Interviewer: A phenylalanine beside a loop of the target, the ribosome-associated translation inhibitor RaiA from the Parcubacteria group, marks this site for a nanobody.

The target sequence is MNINIKATNIELTPQIKDYVNEKISCLDRYFNNIIEARVEIGVDSKHHQKGEIFFCEANIKVPGKILRIRKGAKKLLKAIDKTKDHGKVVLRRHKEKIQGRPSKENQKAEERMEEIENEE

The starting nanobody is QVQLQESGGGLVQAGGSLRLSCAASRSIFRSNAMNWYRQPPGMQRELVATITRSGTTNYADSVKGRFTISRDRARNTVYLQMNSLKPEDTGVYYCNALKIGPDLANEYRYWGQGTQVTVSS

Folding the sequences together gives this model.
Amino acid sequence: MNINIKATNIELTPQIKDYVNEKISCLDRYFNNIIEARVEIGVDSKHHQKGEIFFCEANIKVPGKILRIRKGAKKLLKAIDKTKDHGKVVLRRHKEKIQGRPSKENQKAEERMEEIENEE
Amino acid sequence: QVQLQESGGGLVQAGGSLRLSCAASRSIFRSNAMNWYRQPPGMQRELVATITRSGTTNYADSVKGRFTISRDRARNTVYLQMNSLKPEDTGVYYCNALKIGPDLANEYRYWGQGTQVTVSS
Repeated sequence: MNINIKATNIELTPQIKDYVNEKISCLDRYFNNIIEARVEIGVDSKHHQKGEIFFCEANIKVPGKILRIRKGAKKLLKAIDKTKDHGKVVLRRHKEKIQGRPSKENQKAEERMEEIENEE
Repeated sequence: QVQLQESGGGLVQAGGSLRLSCAASRSIFRSNAMNWYRQPPGMQRELVATITRSGTTNYADSVKGRFTISRDRARNTVYLQMNSLKPEDTGVYYCNALKIGPDLANEYRYWGQGTQVTVSS
């Protein structure tokens, strides 16, 4: 997939680029047709309780939809990790939806299974 | 050892202008994006403006069109030109740099001592 990275309120270094590319490219394992990921990372200007907080936002383009994930953390590395981990969940859910899994009841069951996956 | 030093604050009437300066050590200035923060009375510190080494800028919505961040590489100095000042702009203004370590696990934050800006109605 194509990965486009924007930094906001921080300097975008090669090390940050490499980490984002490494983590976000892993999402190909969970969905075959990811067209692109637009990733924004940085410091949130509207923070909040104890000073600066890092954020990572991924807009993952798949056929017919853009899946948006945004996570904050006290560390930039953790914000990126949390975004990748949630991207896995969102992409699995979307894959199951388009493979013909029936009904809203199945969708509610999948939401509950997100809690179970955290145990692995 | 002073790594960031702000100056240029003061008392000004609403509608007026001030220019803040931040003198930075060469290593901090040349290695990082530079930021201005402000802390209004009784409120948390908030990010106002950022300039990267390449000159890319970003502003808080509350100051867009009124404030301009700039840098002078020869003097290792960052400026904040504040125009059309409002009483809501009152606060302590801080110069800041944030370095993300190469392992992405450590952050280094550099703060100046702050300069008071007071905007009277």

Numbering runs sequentially along each chain, not by an antibody scheme. How do the two meet?

Designer: The structures and binding effects here are all computed, not measured. The binder's CDR3 lies against that residue, Phe54, and reaches the target's Lys75, Leu76 and a helical patch of Gln15, Ile16, Tyr19 and Leu77. CDR1, CDR2 and the framework meet the target loop from Asn9 to Glu11.

Interviewer: What does R109N do in CDR3?

Designer: Predicted affinity is essentially unchanged. The binder's Arg109 only grazes the target's Phe54, and asparagine makes no lasting contact, so little seems to be lost. The starting sequence remains the working design.

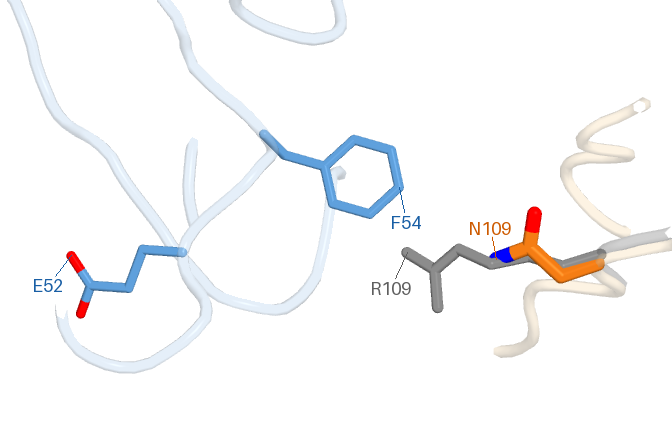
R109N is shown near the target's Glu52 and Phe54, with the old side chain gray, the new one orange and target residues blue. Throughout, dashed lines are the polar contacts of just the one model drawn; the text goes by what most predictions agree on, which may be fewer bonds.

Interviewer: And S54N, in CDR2?

Designer: Predicted affinity stays about level, so the swap is not kept. Neither serine nor asparagine at this binder position steadily touches the target.

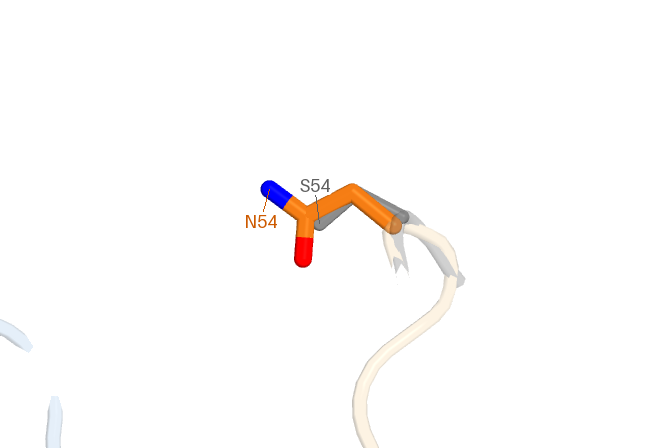
S54N is shown with no target residue close enough to draw.

Interviewer: What about I100K in CDR3?

Designer: It is predicted to weaken binding greatly. The binder's Ile100 packs against the target's Leu76, whereas the lysine variant has no reliable docked arrangement. A charge probably suits that nonpolar contact poorly.

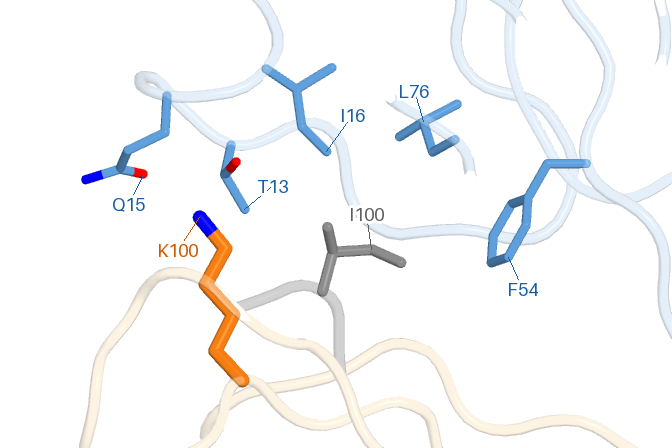
I100K is laid onto the earlier pose, near the target's Thr13, Gln15, Ile16, Phe54 and Leu76.

Interviewer: How does T50I+I100S fare?

Designer: Predicted affinity decreases sharply, and the variant cannot be placed with confidence. In CDR2, isoleucine lacks the hydroxyl of Thr50, which hydrogen-bonds to the target's Asn9. Serine offers little of Ile100's bulk against the target's Leu76. Either swap could be responsible.

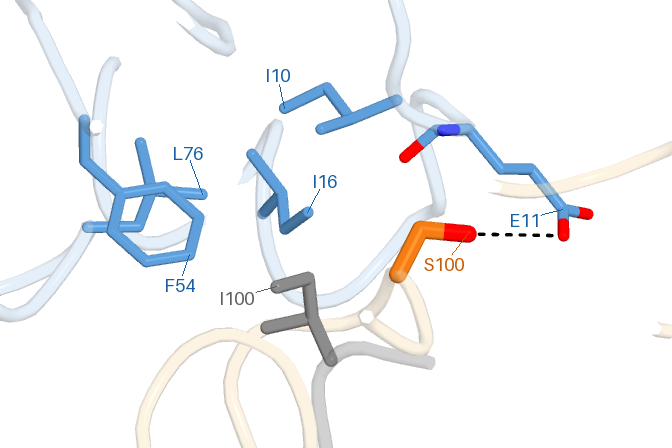
I100S is shown with the target's Ile10, Glu11, Ile16, Phe54 and Leu76.

Interviewer: What happens with N58R+R109E?

Designer: Predicted affinity is far lower, with no trustworthy complex to inspect. Asn58 in CDR2 hydrogen-bonds to the target's Asn9, and a long arginine may not fit there. The charge reversal at binder position 109, near the target's Phe54, could also contribute.

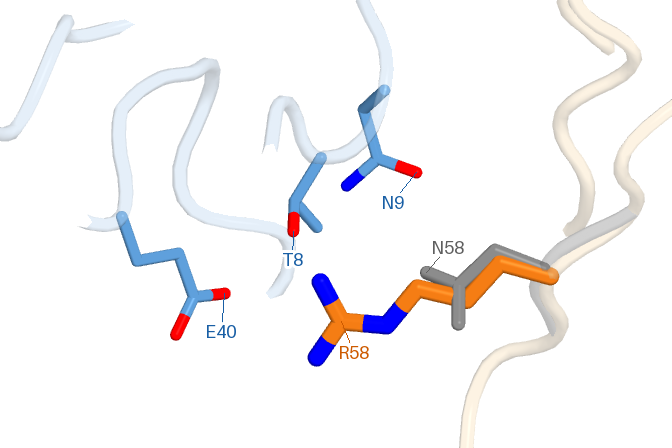
N58R is laid onto the earlier pose, beside the target's Thr8, Asn9 and Glu40.

Interviewer: And I100R by itself?

Designer: This is predicted to weaken binding severely, again leaving the docking uncertain. With lysine and arginine each failing alone, I infer that a long, positive side chain cannot replace isoleucine against the target's Leu76.

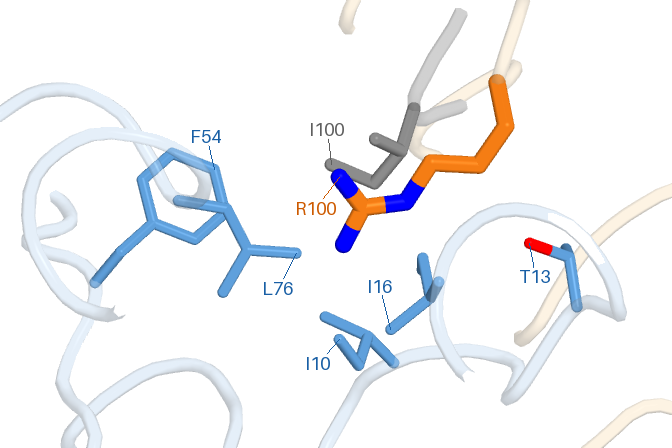
I100R is laid onto the earlier pose, among the target's Ile10, Thr13, Ile16, Phe54 and Leu76.

Interviewer: What comes of K99R+Y108R+R109H in CDR3?

Designer: Predicted affinity decreases steeply, and no convincing complex emerges. The binder's Lys99 and Tyr108 have no steady target contacts, and Arg109 only brushes the target's Phe54, so contacts don't explain it. The loop's own shape may be disturbed.

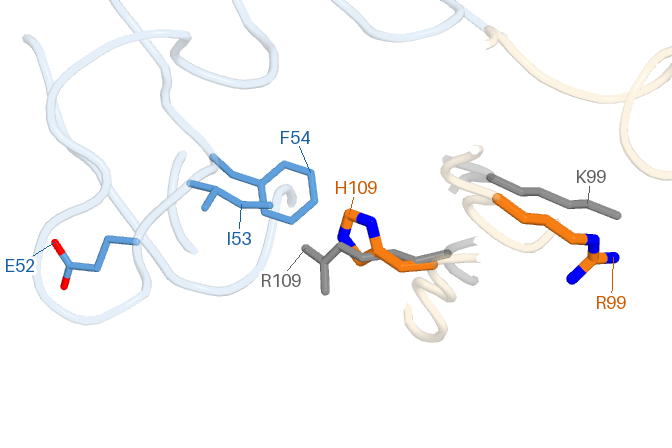
R109H and K99R are shown with the target's Glu52, Ile53 and Phe54.

Interviewer: How about R53I+L98R?

Designer: Predicted affinity is much lower, and the binding mode is unresolved. Arg53 in CDR2 rests on the target's Glu11, with a backbone hydrogen bond, while Leu98 in CDR3 packs against the target's Phe54. The variant removes a positive charge beside an acid and adds one at a nonpolar contact; both could hurt.

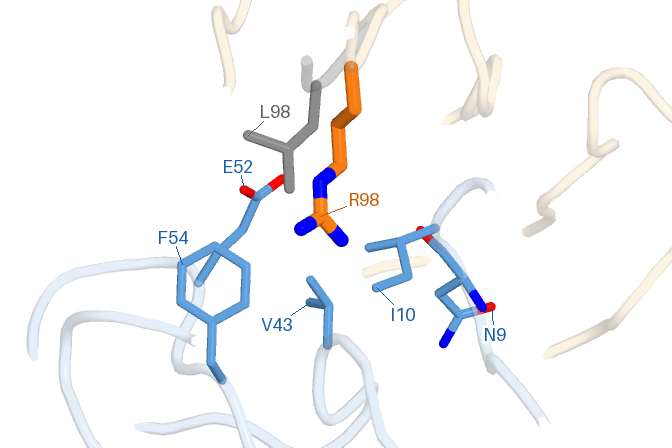
L98R is laid onto the earlier pose, near the target's Asn9, Ile10, Val43, Glu52 and Phe54.

Interviewer: What does N58P+R109A give?

Designer: A large decrease in predicted affinity, without a dependable pose. Proline cannot reproduce Asn58's hydrogen bond to the target's Asn9 and restricts the backbone, while alanine replaces the lightly engaged Arg109. I suspect binder position 58, since R109N is tolerated, but no variant isolates it.

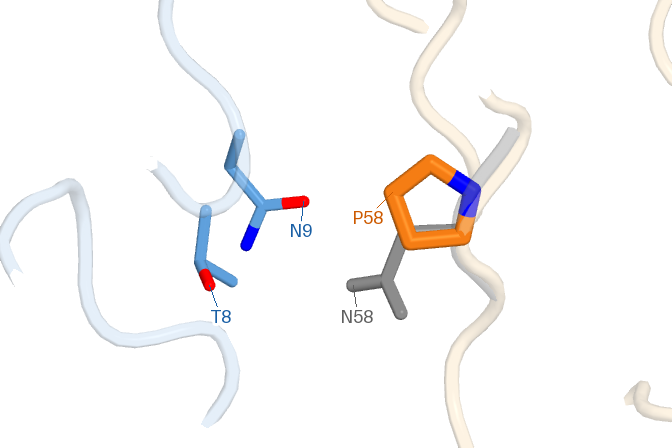
N58P is laid onto the earlier pose, next to the target's Thr8 and Asn9.

Interviewer: And N96H+R109Y, both in CDR3?

Designer: Predicted affinity increases, and this becomes the working design. Binder position 96 has no steady target contact before or after. Tyr109 lightly touches the target's Ile53 as well as Phe54. A ring could suit those nonpolar neighbors, but such faint contacts cannot settle which swap helps.

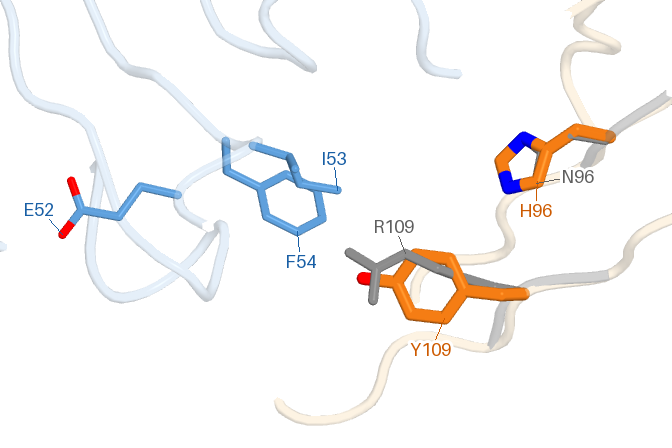
R109Y and N96H are shown with the target's Glu52, Ile53 and Phe54.

Interviewer: What about A33F+L98F+P102A?

Designer: Together they are predicted to weaken binding drastically, with no credible docking. Ala33 in CDR1 packs against the target's Ile10 and Glu11, and Leu98 against its Phe54, so the larger rings may crowd the interface. Replacing Pro102, which skims the target's Gln15, might also loosen CDR3.

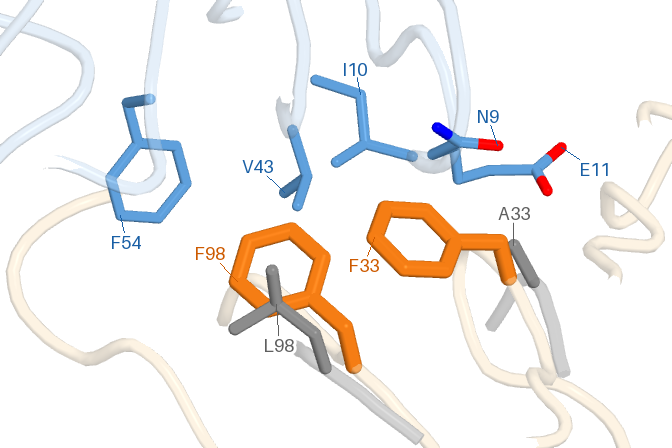
A33F and L98F are laid onto the earlier pose, with the target's Asn9, Ile10, Glu11, Val43 and Phe54.

Interviewer: How does T52V in CDR2 do?

Designer: Predicted affinity is higher, and the swap joins the working design. Threonine hardly reaches the target's Ile10 and Glu11, while valine packs against both. Trading a hydroxyl for a methyl plausibly suits Ile10. The binder's Asn32 also settles against both residues and hydrogen-bonds to Glu11's backbone. In exchange, the binder loses Ala33's packing on Ile10, Arg53's backbone bond to Glu11 and Leu104's contact with Tyr19.

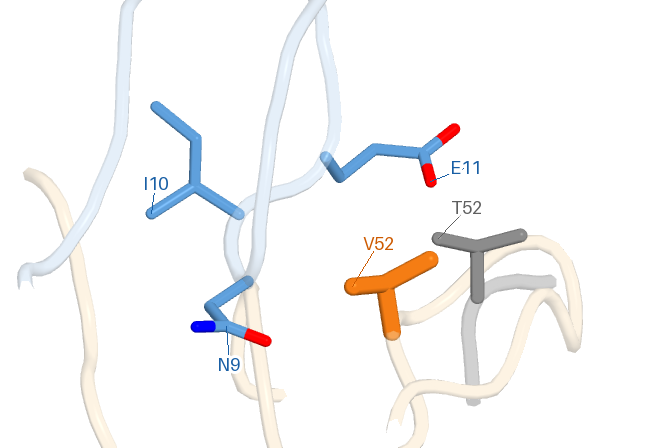
T52V is shown beside the target's Asn9, Ile10 and Glu11.

Interviewer: What does S54E do from there?

Designer: Predicted affinity decreases. The binder's Ser54 now hydrogen-bonds to the target's Glu11 through both side chain and backbone. Glutamate merely packs there, probably at the cost of bringing like charges together. The binder's Arg53 gains a salt bridge to Glu11, but Asn32 loses its packing on Ile10. Serine stays.

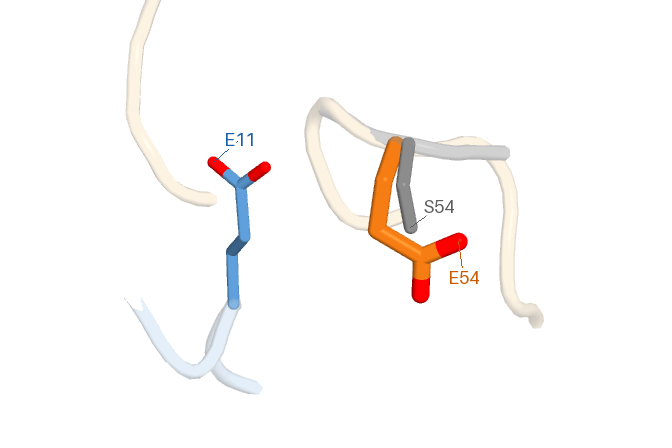
S54E is shown next to the target's Glu11.

Interviewer: And E107D in CDR3?

Designer: Predicted affinity is lower, so the working design stands. Aspartate keeps the packing on the target's Phe54 and the hydrogen bond to its Leu76 backbone, but loses the salt bridge to Lys75, presumably for lack of reach. The binder's Leu104 regains Tyr19 and Tyr109 bonds to Lys74's backbone, apparently without compensating.

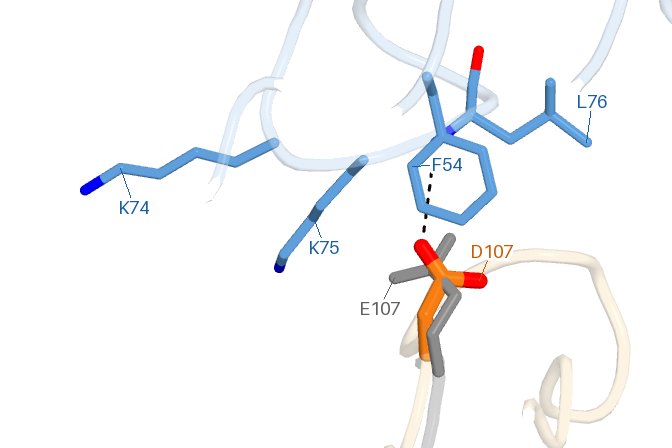
E107D is shown with the target's Phe54, Lys74, Lys75 and Leu76.

Interviewer: What is the effect of L104G+A105D+E107P?

Designer: These CDR3 swaps are predicted to weaken binding. Leu104 packs against the target's Gln15, Ile16 and Leu77, whereas glycine only grazes Ile16 and Leu77. Asp105 rests on Leu77 but lacks alanine's backbone bond to Lys75. Pro107 keeps Phe54 while losing the salt bridge and the Leu76 bond. The binder's Asn106 gains a hydrogen bond to Lys75, seemingly too little to offset these losses.

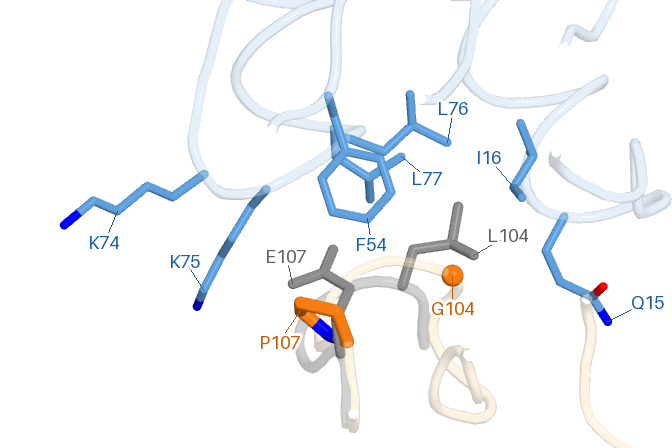
E107P and L104G are shown with the target's Gln15, Ile16, Phe54, Lys74, Lys75, Leu76 and Leu77.

Interviewer: How does G101P+E107D+Y109R fare?

Designer: Predicted affinity increases, making this the working design. Like tyrosine, the restored Arg109 packs against the target's Ile53, but it adds hydrogen bonds to the backbones of Gly51 and Lys74. Asp107 retains only its packing on Phe54. Pro101 has no steady target contact, like the glycine before it, but may stiffen CDR3, and neighboring Pro102 now packs against the target's Gln15. Since E107D alone lowers predicted affinity, the gain seems to depend on the accompanying swaps, whose contributions cannot be separated.

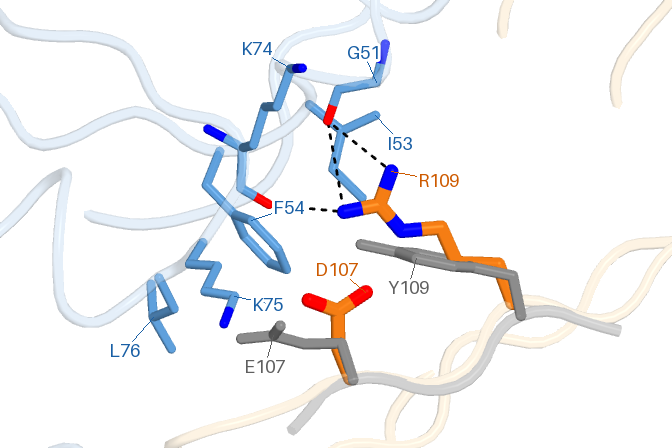
E107D and Y109R are shown with the target's Gly51, Ile53, Phe54, Lys74, Lys75 and Leu76.

Interviewer: Which design is best overall?

Designer: That one, carrying T52V+N96H+G101P+E107D relative to the start. Its predicted affinity is far higher, and its interface is modelled with confidence.

Its sequence is QVQLQESGGGLVQAGGSLRLSCAASRSIFRSNAMNWYRQPPGMQRELVATIVRSGTTNYADSVKGRFTISRDRARNTVYLQMNSLKPEDTGVYYCHALKIPPDLANDYRYWGQGTQVTVSS

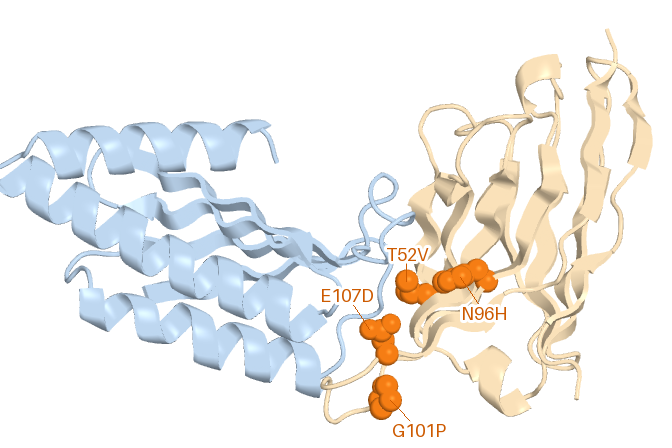
The final complex is shown with the target pale blue, the binder pale orange and side chains differing from the start as orange spheres.

Interviewer: So what does this target want from a binder?

Designer: Along the target's Asn9 to Glu11 loop, the predictions favor compact side chains: polar Thr50 and Asn58 for Asn9, nonpolar Val52 against Ile10, and Asn32 and Ser54 bonding to Glu11. The framework contributes too, with Tyr37, Gln44 and Leu47 meeting the target's His48, Gln49 and Ser45.

In CDR3 they favor aliphatic packing, with Leu98 on the target's Ile53 and Phe54, and Leu104 on its Gln15, Ile16 and Leu77. With Pro101 and Asp107 present, Arg109 offers hydrogen bonds to the target's backbone. Without those accompanying changes, the longer Glu107 is preferred to aspartate.

The predictions argue against lysine or arginine at binder position 100 and glutamate at 54. Less certainly, because the swaps come in groups, they discourage large rings at 33 and 98, removing the leucine at 104, and giving up the hydrogen bonds to the target's Asn9.